Substitutions in a minibinder against pseudouridine synthase

The target was a pseudouridine synthase.

Target sequence: MNSRKPRQGQRDNRSSRVNRGSGGGVSRYEADVLGIGTTKGGQPVAPPRERAPKAATRDVHVEEGTRLQKVLAQAGVGSRRHCENLIAEGRVEVDGQVVTELGTRIDPESAVIHVDGDRIQLDDTLVYLAFNKPTGVVSTMQDEEGRPCVGEYLEGRTERLFHVGRLDYDTEGLLLLTNDGNLANRLQHPRYGVEKVYLATIPGPVPRDLGKRMREGIELEDGPAAVDSFKVVDSQPGMALVEIVLHEGRNRIVRRMFEEVGHPVIALARPQVGPVKVGDLRPGKMRPLNKREVAGLYKAAGL

Starting binder sequence: QSAEDFIEEYPKLFRKLMYAYIIMISKDDDDDDDDDDDDKDEKKSRFLKEFREEFQKFMERKQEIYEEQRRQ

A model of the two together, with the target as the first chain:
Amino acid sequence: MNSRKPRQGQRDNRSSRVNRGSGGGVSRYEADVLGIGTTKGGQPVAPPRERAPKAATRDVHVEEGTRLQKVLAQAGVGSRRHCENLIAEGRVEVDGQVVTELGTRIDPESAVIHVDGDRIQLDDTLVYLAFNKPTGVVSTMQDEEGRPCVGEYLEGRTERLFHVGRLDYDTEGLLLLTNDGNLANRLQHPRYGVEKVYLATIPGPVPRDLGKRMREGIELEDGPAAVDSFKVVDSQPGMALVEIVLHEGRNRIVRRMFEEVGHPVIALARPQVGPVKVGDLRPGKMRPLNKREVAGLYKAAGL
Amino acid sequence: QSAEDFIEEYPKLFRKLMYAYIIMISKDDDDDDDDDDDDKDEKKSRFLKEFREEFQKFMERKQEIYEEQRRQ
């Protein structure tokens, strides 16, 4: 007779650090970890604020800068007239501050611009590549043992490119490459676990309970691991193709999870990282990310 | 080549499925399809039906080769 006596919620449900009374979709803790904003109920009741003084507009304006609508147009947001409309409509933020005054000038080298919440990258020196890594290639820029490596595919470039995360030697698919250190650090930070989609070929048929086990969690040597999603693409006698989603990247985690459940991976690919999909990019080929993909990565990183 | 030898070729067939599936799901997201989930499900269902038909033809061909080799 060992009843679980403690009634949660009666004495101390509000005192938990995680119980801050947030009612929105994303918890306050998750928002803090992801670096995304939430509606913060609970600001002290302030008198109706006088509109931010014109000083906030002056703080953004840089006399030697470039006109904001020109910067937006050069970045490919739209025509100058369209960009003027965006500014006038209050859809443009500079350094976190909405700017509506036409004629505002900014420094494109230092300003952080969002349009409708999407980061606009102004730095032409930044490079963002999708690489379809073949099997048999190590995720390094140089390999001391002479194995084929990612760095060999970057010969002839002058940028200091690095990989964002890694793929195992025998795993293929999407590996992001960039010289944007801030974005790369954020994407790899445990707090901003960007979703990764994997396709695995495993021995079949797939047991009916395998998806449930994978979602509930598998005990690994370095702790439990769970998938966010599990789908059977096709299951045949002898072999199956499954799709899983993870938001973490411990060493060989997918392979270890499937081995633990008795269905060791035969082939593994990662077709997607966040908003970026490998698509029909051929093995060993690279392509630049488009602006939508870059904005999506910044959004996932809370930038 | 026996039928048992052809079973070892399953990974090659499933690798083709994997690549075709990757391309299919990438194109679905790039379409101007505004929240028509029924069309996406139907495309996936038809794709898998076509694969299963090709899989069956592949297995039948392997069995035919096995039987021909055994008779010779």
């Amino acid at each position: 007779m060992n009843s679980r006596k403690p009634r949660q919620g009666q004495r101390d449900n509000r005192s938990s650090r995680v119980n801050r009374g947030s009612g929105g979709g994303v918890s306050r803790y998750e928002a803090d970890v992801l670096g995304i904003g939430t509606t913060k109920g609970g600001q002290p009741v302030a008198p109706p604020r006088e509109r931010a003084p014109k000083a906030a507009t002056r703080d953004v304006h840089v006399e030697e800068g470039t006109r904001l609508q020109k910067v937006l147009a050069q970045a490919g947001v739209g025509s100058r007239r369209h960009c003027e409309n965006l500014i006038a409509e209050g859809r443009v933020e500079v350094d976190g501050q909405v700017v509506t005054e036409l004629g505002t000038r900014i420094d494109p080298e230092s300003a952080v611009i969002h349009v409708d919440g999407d980061r606009i990258q102004l730095d032409d020196t930044l490079v963002y590549l999708a690489f379809n890594k073949p099997t048999g290639v190590v995720s390094t820029m140089q390999d001391e043992e002479g194995r084929p490596c990612v760095g060999e595919y970057l010969e002839g470039r002058t940028e200091r490119l690095f990989h964002v995360g890694r793929l195992d030697y025998d795993t293929e698919g999407l590996l992001l490459l960039t010289n944007d250190g801030n974005l790369a650090n954020r994407l790899q930070h445990p707090r901003y676990g960007v979703e990764k989609v994997y396709l695995a070929t495993i021995p079949g048929p797939v047991p009916r309970d395998l998806g449930k086990r994978m979602r509930e969690g598998i005990e690994l040597e370095d702790g439990p691991a769970a998938v966010d999603s599990f789908k059977v693409v096709d299951s045949q006698p002898g072999m199956a193709l499954v799709e899983i989603v993870l938001h973490e990247g411990r060493n060989r985690i997918v392979r270890r999870m499937f081995e633990e459940v008795g269905h060791p991976v035969i082939a593994l690919a990662r077709p997607q990282v966040g908003p970026v999909k490998v698509g029909d990019l051929r093995p060993g080929k690279m392509r630049p990310l488009n602006k939508r993909e870059v904005a999506g990565l910044y959004k996932a990183a809370g930038l | 080549q026996s039928a048992e030898d052809f079973i070892e070729e399953y990974p090659k067939l499933f690798r083709k499925l994997m690549y075709a599936y990757i391309i299919m799901i990438s194109k679905d997201d790039d379409d101007d399809d505004d929240d028509d989930d029924d069309d996406k499900d139907e495309k996936k269902s038809r794709f898998l039906k076509e694969f299963r038909e090709e899989f069956q033809k592949f297995m039948e061909r392997k069995q035919e080769i096995y039987e021909e080799q055994r008779r010779q």

All structures and binding outcomes described here were computed by a model, and none was measured.

Variant 1. The binder's first helix received p.Lys12Gln, p.Met18Gln, p.Tyr19Arg and p.Ile23Leu. Lys12 had no lasting target contact, while Met18 lay against the target's Leu199, Leu241 and Ala269. Tyr19 hydrogen-bonded to target Glu172, and Ile23 touched target Asp280. The variant was a poorer predicted binder than the starting design and was dropped. The model could not place it reliably. Losing the methionine's nonpolar contacts or the tyrosine's hydrogen bond may have mattered, but the substitutions could not be judged separately.

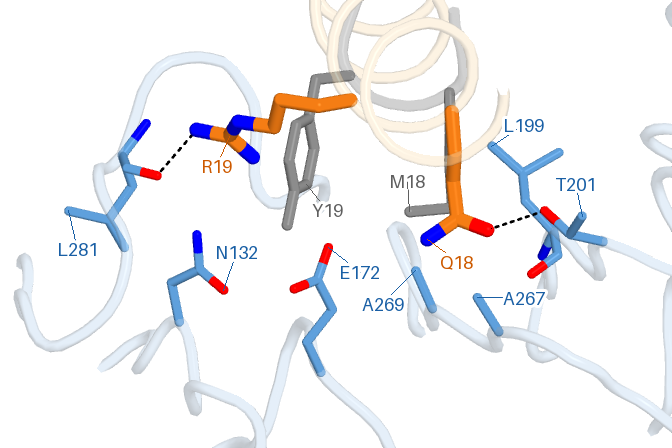
Substitutions p.Met18Gln and p.Tyr19Arg near target Glu172, Leu199 and Ala269, with old side chains in gray, new ones in orange and target residues in blue. The close-ups each come from a single predicted structure, whose polar contacts are dashed; the discussion ignores those that don't recur across predictions.

Variant 2. The single substitution p.Met18Lys replaced the methionine resting on the target's Leu199, Leu241 and Ala269 with a similarly flexible but charged residue. Predicted affinity decreased, and the starting design was kept. No dependable binding arrangement emerged. In this sequence context, the lysine may have found no way to offset the cost of bringing a charge onto a nonpolar patch.

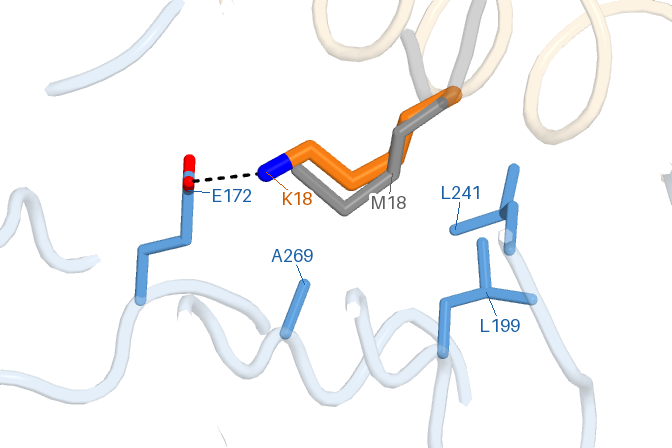
Substitution p.Met18Lys beside target Glu172, Leu199, Leu241 and Ala269.

Variant 3. Here p.Met18Glu was paired with p.Asp29Glu. Met18 covered the same nonpolar patch, and Asp29, in the binder's loop, formed a salt bridge with target Lys277. The calculation disfavored the pair, so neither was retained. The binder's position was again uncertain. A carboxylate among leucines and near the acidic target Glu172 seemed the likelier problem, since the loop substitution preserved its charge.

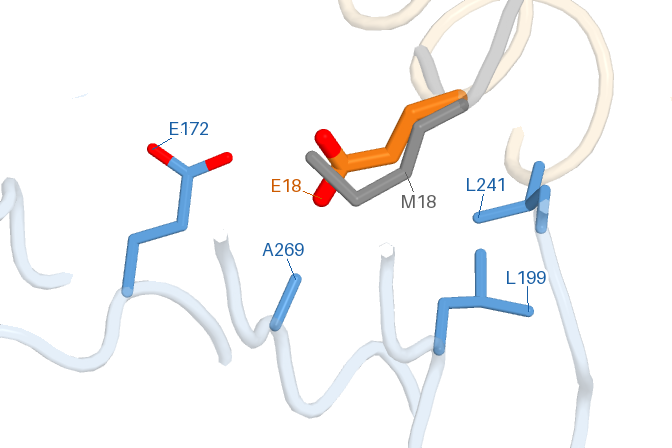
Substitution p.Met18Glu with target Glu172, Leu199, Leu241 and Ala269.

Variant 4. In the first helix, p.Ile22Leu altered a residue that nestled against the target's Leu199, Pro271 and Gly279. The modelled interaction got much weaker, and Ile22 stayed. No trustworthy complex was obtained. Leucine and isoleucine are equal in size but branch at different carbons, so this site probably depended on shape as well as hydrophobicity.

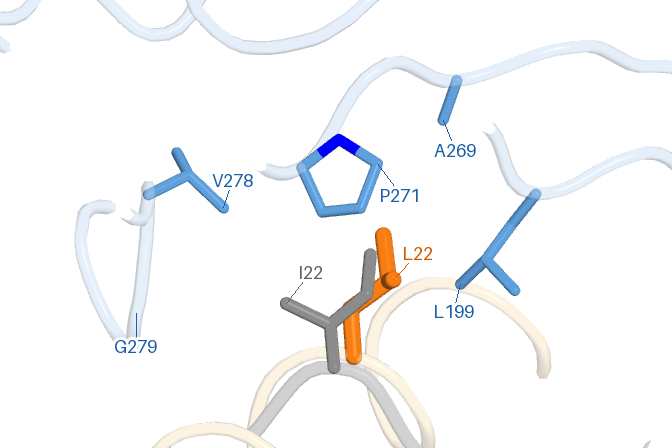
Substitution p.Ile22Leu among target Leu199, Pro271 and Gly279.

Variant 5. This variant combined p.Pro11Phe in the first helix with p.Phe55Tyr in the second. Pro11 made no persistent contact, and Phe55 leaned on target Gln236. The result was a better predicted binder and became the best design so far, with both substitutions carried forward. Phe11 reached target Met239, while Tyr55 kept the contact with Gln236. Elsewhere, binder Tyr21 gained a hydrogen bond to target Glu243, the backbone of binder Ile25 gained one to target Lys277, and binder Asp31 formed a salt bridge with target Arg292. Removing a proline may have steadied the helix while the new ring added nonpolar contact, although neither substitution was tested alone.

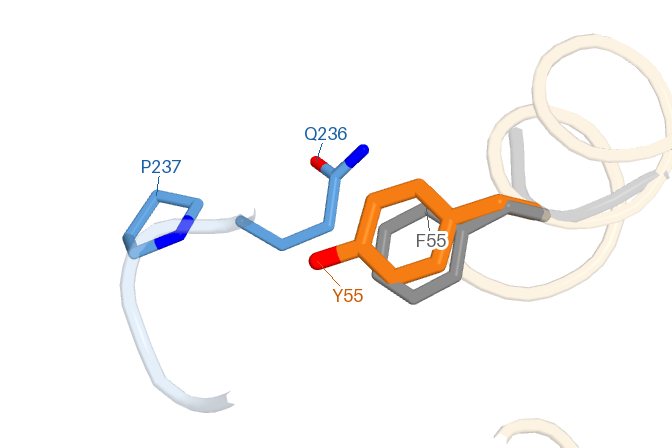
Substitution p.Phe55Tyr next to target Gln236 and Pro237.

Variant 6. With p.Arg15Phe, an aromatic ring replaced the first-helix arginine that formed a salt bridge with target Glu172. Predicted affinity fell sharply relative to the best design so far, and the substitution was discarded. Phe15 met target Ala267 instead, and the binder shifted. Its Ser26 gained a hydrogen bond to the backbone of target Gly279, but its Tyr21, Ile22 and Asp31 lost their respective contacts with target Glu243, Gly279 and Arg292. The charge pair had probably helped position the helix, a role that a small nonpolar contact could not fill.

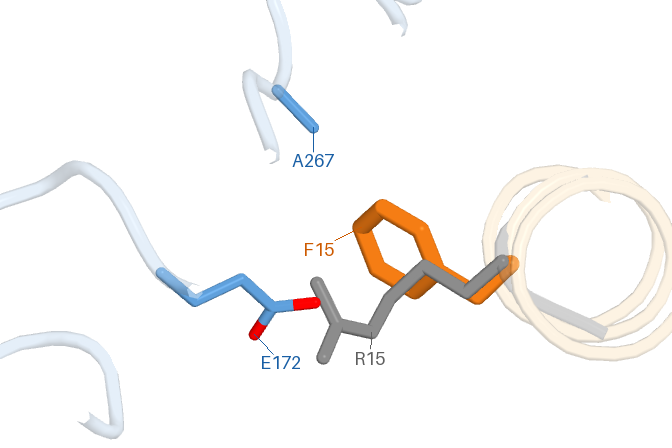
Substitution p.Arg15Phe near target Glu172 and Ala267.

Variant 7. The substitutions were p.Leu17Glu in the first helix and p.Phe51Arg in the second. Leu17 had rested on target Leu241, and Phe51 on target Asp234. Together they were disfavored by the calculation and set aside. Glu17 still touched Leu241 but brought its negative charge close to Asp234, while Arg51 found no stable partner. Binder Tyr10 also lost touch with target Gly238, and the Asp31 salt bridge disappeared. Charge repulsion and lost nonpolar contact were both plausible causes.

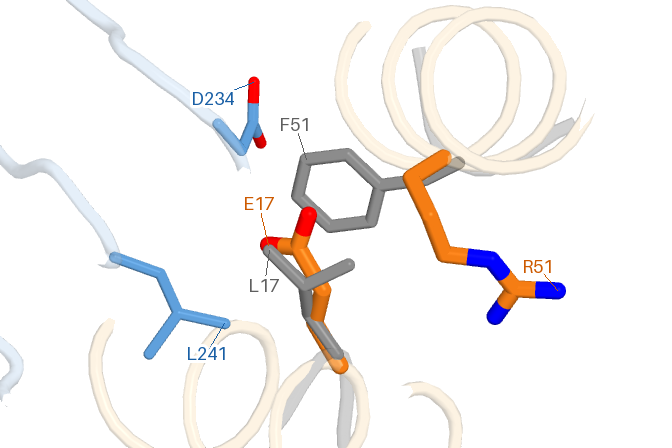
Substitutions p.Leu17Glu and p.Phe51Arg beside target Asp234 and Leu241.

Variant 8. This set comprised p.Arg15His, p.Leu48Ile, p.Arg52Phe and p.Tyr55Asp. Arg15 was paired with target Glu172. Along the second helix, Leu48 touched target Val233, Arg52 formed a salt bridge with target Asp234, and Tyr55 lay against target Gln236. The modelled interaction weakened, leaving variant 5 as the best design so far. His15 hydrogen-bonded to Glu172, Ile48 stayed on Val233 and Phe52 rested against Asp234, but Asp55 made no lasting contact. The binder moved, bringing its Phe14 to Asp234 and drawing its Phe51 away. The new contacts apparently did not compensate for the lost salt bridges and tyrosine ring.

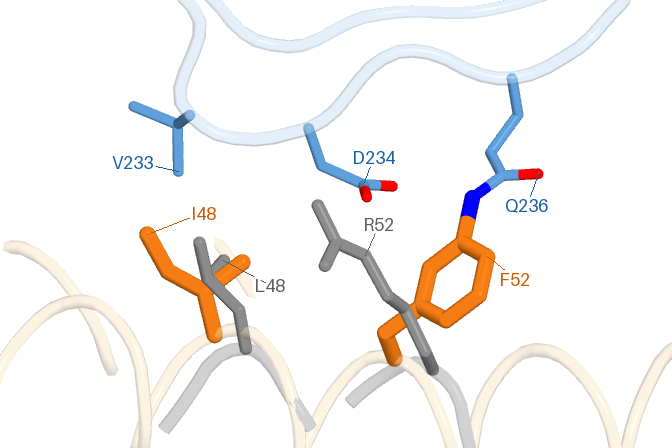
Substitutions p.Arg52Phe and p.Leu48Ile facing target Val233, Asp234 and Gln236.

Variant 9. The lone substitution p.Phe47Ile changed a second-helix residue that had no regular contact with the target. Predicted affinity increased, and this became the best design so far. Ile47 also stayed clear of the target. Binder Ser26 settled against target Gly279 and hydrogen-bonded to its backbone, while binder Ile22 left Gly279 and the hydrogen bonds from binder Tyr21 and Ile25 were lost. These exchanges did not clearly explain the gain, which may have come indirectly from how the binder's helices fitted together.

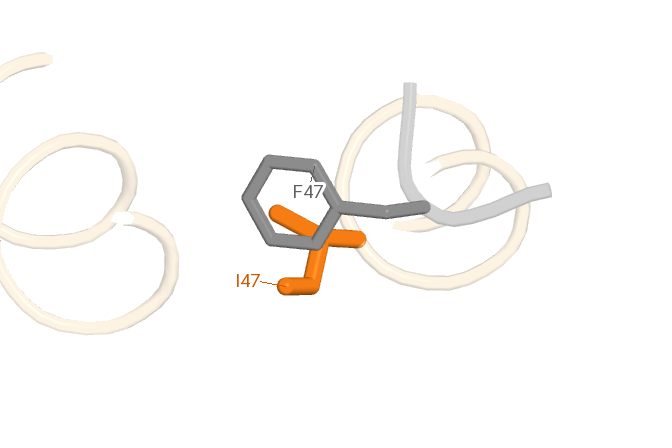
Substitution p.Phe47Ile, with no target residue near enough to be drawn.

Variant 10. Next came p.Ile25Pro, p.Asp30Leu, p.Phe51Leu and p.Arg52Asp. Ile25, late in the first helix, only grazed the target's Glu243, Pro271 and Lys277, and the loop residue Asp30 brushed target Arg292. Phe51 and Arg52 both engaged target Asp234, the latter through a salt bridge. This was a far poorer predicted binder and was not kept. Its placement on the target was unresolved. Proline could have distorted the helix, and Asp52 could have repelled Asp234, but neither effect was isolated.

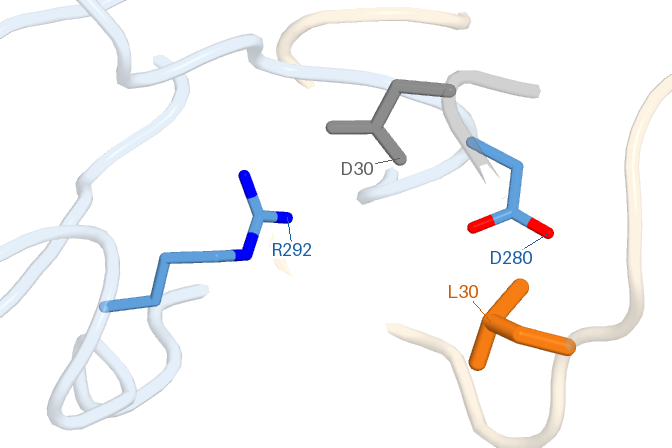
Substitution p.Asp30Leu, overlaid on the earlier design's pose, near target Asp280 and Arg292.

Variant 11. The binder received p.Tyr10Asn, p.Arg15Gln, p.Met18Phe and p.Arg52Lys. Tyr10, in the first helix, lay against target Gly238 and Met239 and hydrogen-bonded to their backbone. Met18 occupied its nonpolar patch, and Arg15 and Arg52 paired with target Glu172 and Asp234, respectively. The calculation disfavored the combination, and variant 9 remained the best design so far. Asn10 scarcely reached the target and Gln15 had no steady partner, although Lys52 preserved its salt bridge. Phe18 extended its contacts to target Ala267 and Leu268, while binder Ile22 and Ile23 lost target Pro271 and Asp280. The losses at positions 10 and 15 may have outweighed the ring's broader coverage, or its bulk may have displaced its neighbors.

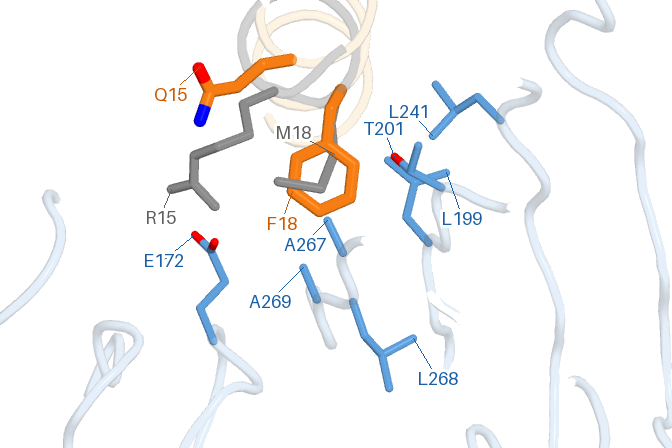
Substitutions p.Met18Phe and p.Arg15Gln with target Glu172, Leu199, Leu241 and Ala267 to Ala269.

Variant 12. Here p.Tyr10Asn was joined by p.Arg15Lys, p.Tyr21Phe and p.Arg52Tyr. Tyr10 bonded to the backbone of target Gly238 and Met239, and the arginines held their salt bridges to target Glu172 and Asp234. Tyr21, in the first helix, touched the target's Leu199, Val233 and Glu243. Predicted affinity decreased greatly, and none of the substitutions was retained. The model gave no reliable arrangement to inspect. Shortening residue 10 and removing the charge at 52 may have loosened the interface, though the conservative substitutions could also have contributed.

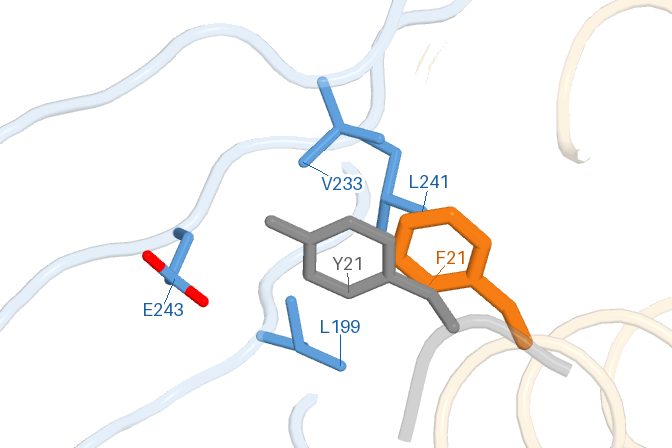
Substitution p.Tyr21Phe among target Leu199, Val233, Leu241 and Glu243.

Variant 13. This variant carried p.Glu8Leu, p.Tyr10Arg, p.Met18Lys and p.Lys27Glu. Glu8, in the first helix, had no sustained target contact, and the loop residue Lys27 only skimmed target Lys277. Tyr10 engaged target Gly238 and Met239, and Met18 covered target Leu199, Leu241 and Ala269. The modelled interaction got stronger, and the whole set entered the best design so far. Lys18 lay along Leu199 and Leu241 and formed a salt bridge with target Glu172. Arg10 kept contact with Gly238 and Met239 without the hydrogen bonds, Leu8 stayed off the target, and Glu27 remained marginal. Binder Phe11, Phe14 and Leu17 gained contacts with target Ala267, Leu241 and Val233, respectively. The lysine's hydrocarbon chain seemed to stand in for methionine while its tip found a counter-charge. Because p.Met18Lys alone was disfavored in variant 2, its fit probably depended on the accompanying or previously retained substitutions.

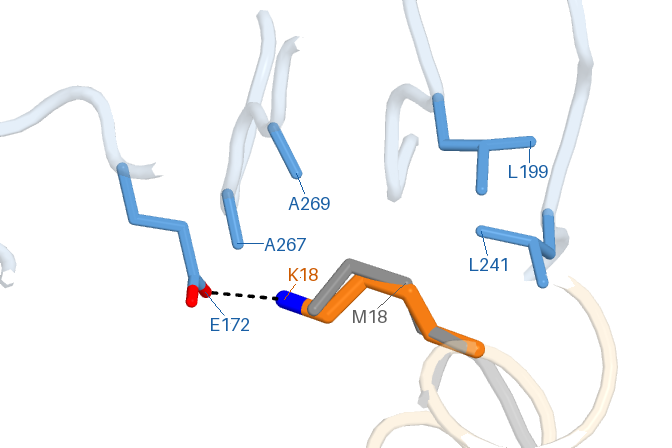
Substitution p.Met18Lys with target Glu172, Leu199, Leu241, Ala267 and Ala269.

Variant 14. The substitutions were p.Ile23Lys, p.Ser26Asp, p.Arg52Lys and p.Tyr55Glu. Ile23 touched target Asp280, and Ser26, at the end of the first helix, sat against target Lys277 and Gly279 and hydrogen-bonded to the latter's backbone. Arg52 paired with target Asp234, and Tyr55 rested on target Gln236. The calculation strongly disfavored this variant, which was dropped. It could not be positioned with confidence. Aspartate probably could not replace serine as a hydrogen-bond donor, and glutamate lacked the tyrosine's flat surface, but the individual effects were unknown.

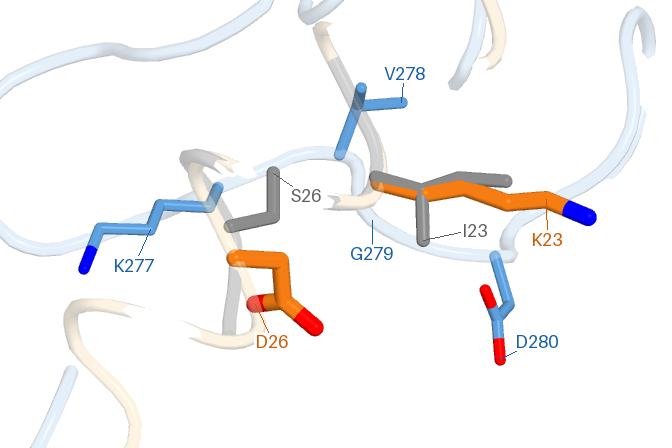
Substitutions p.Ser26Asp and p.Ile23Lys along the target loop from Lys277 to Asp280.

Variant 13 was the best design overall, a far better predicted binder than the start, with a confidently modelled interface. It carried p.Glu8Leu, p.Tyr10Arg, p.Pro11Phe, p.Met18Lys, p.Lys27Glu, p.Phe47Ile and p.Phe55Tyr.

Final binder sequence: QSAEDFILERFKLFRKLKYAYIIMISEDDDDDDDDDDDDKDEKKSRILKEFREEYQKFMERKQEIYEEQRRQ

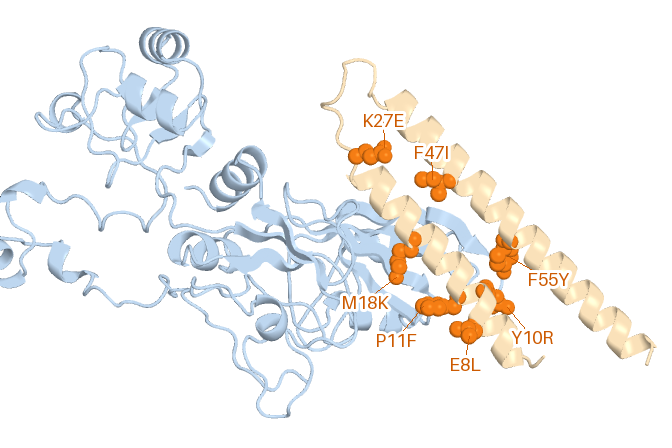
The whole final complex, with the target in pale blue, the binder in pale orange and side chains that differ from the start as orange spheres.

Overall, the predictions favored a first helix that covered the target's strand residues Leu199, Val233, Met239 and Leu241 with large nonpolar or aromatic side chains: Phe11, Phe14, Leu17, Tyr21 and Ile22. Long side chains suited binder positions 10 and 18, with lysine at 18 favored only in a context where it reached target Glu172. Binder Tyr19 also hydrogen-bonded to that glutamate, while Ile23 and the small donor Ser26 met the target loop around Gly279. On the second helix, the favored designs kept Leu48 against target Val233, Phe51 and Arg52 at target Asp234, and an aromatic residue 55 against target Gln236. The clearest changes to avoid were leucine at 22 and phenylalanine in place of Arg15, each strongly disfavored alone. Acidic residues at binder positions 17, 18, 26, 52 and 55 also appeared only in poorer predicted binders, though always alongside other substitutions.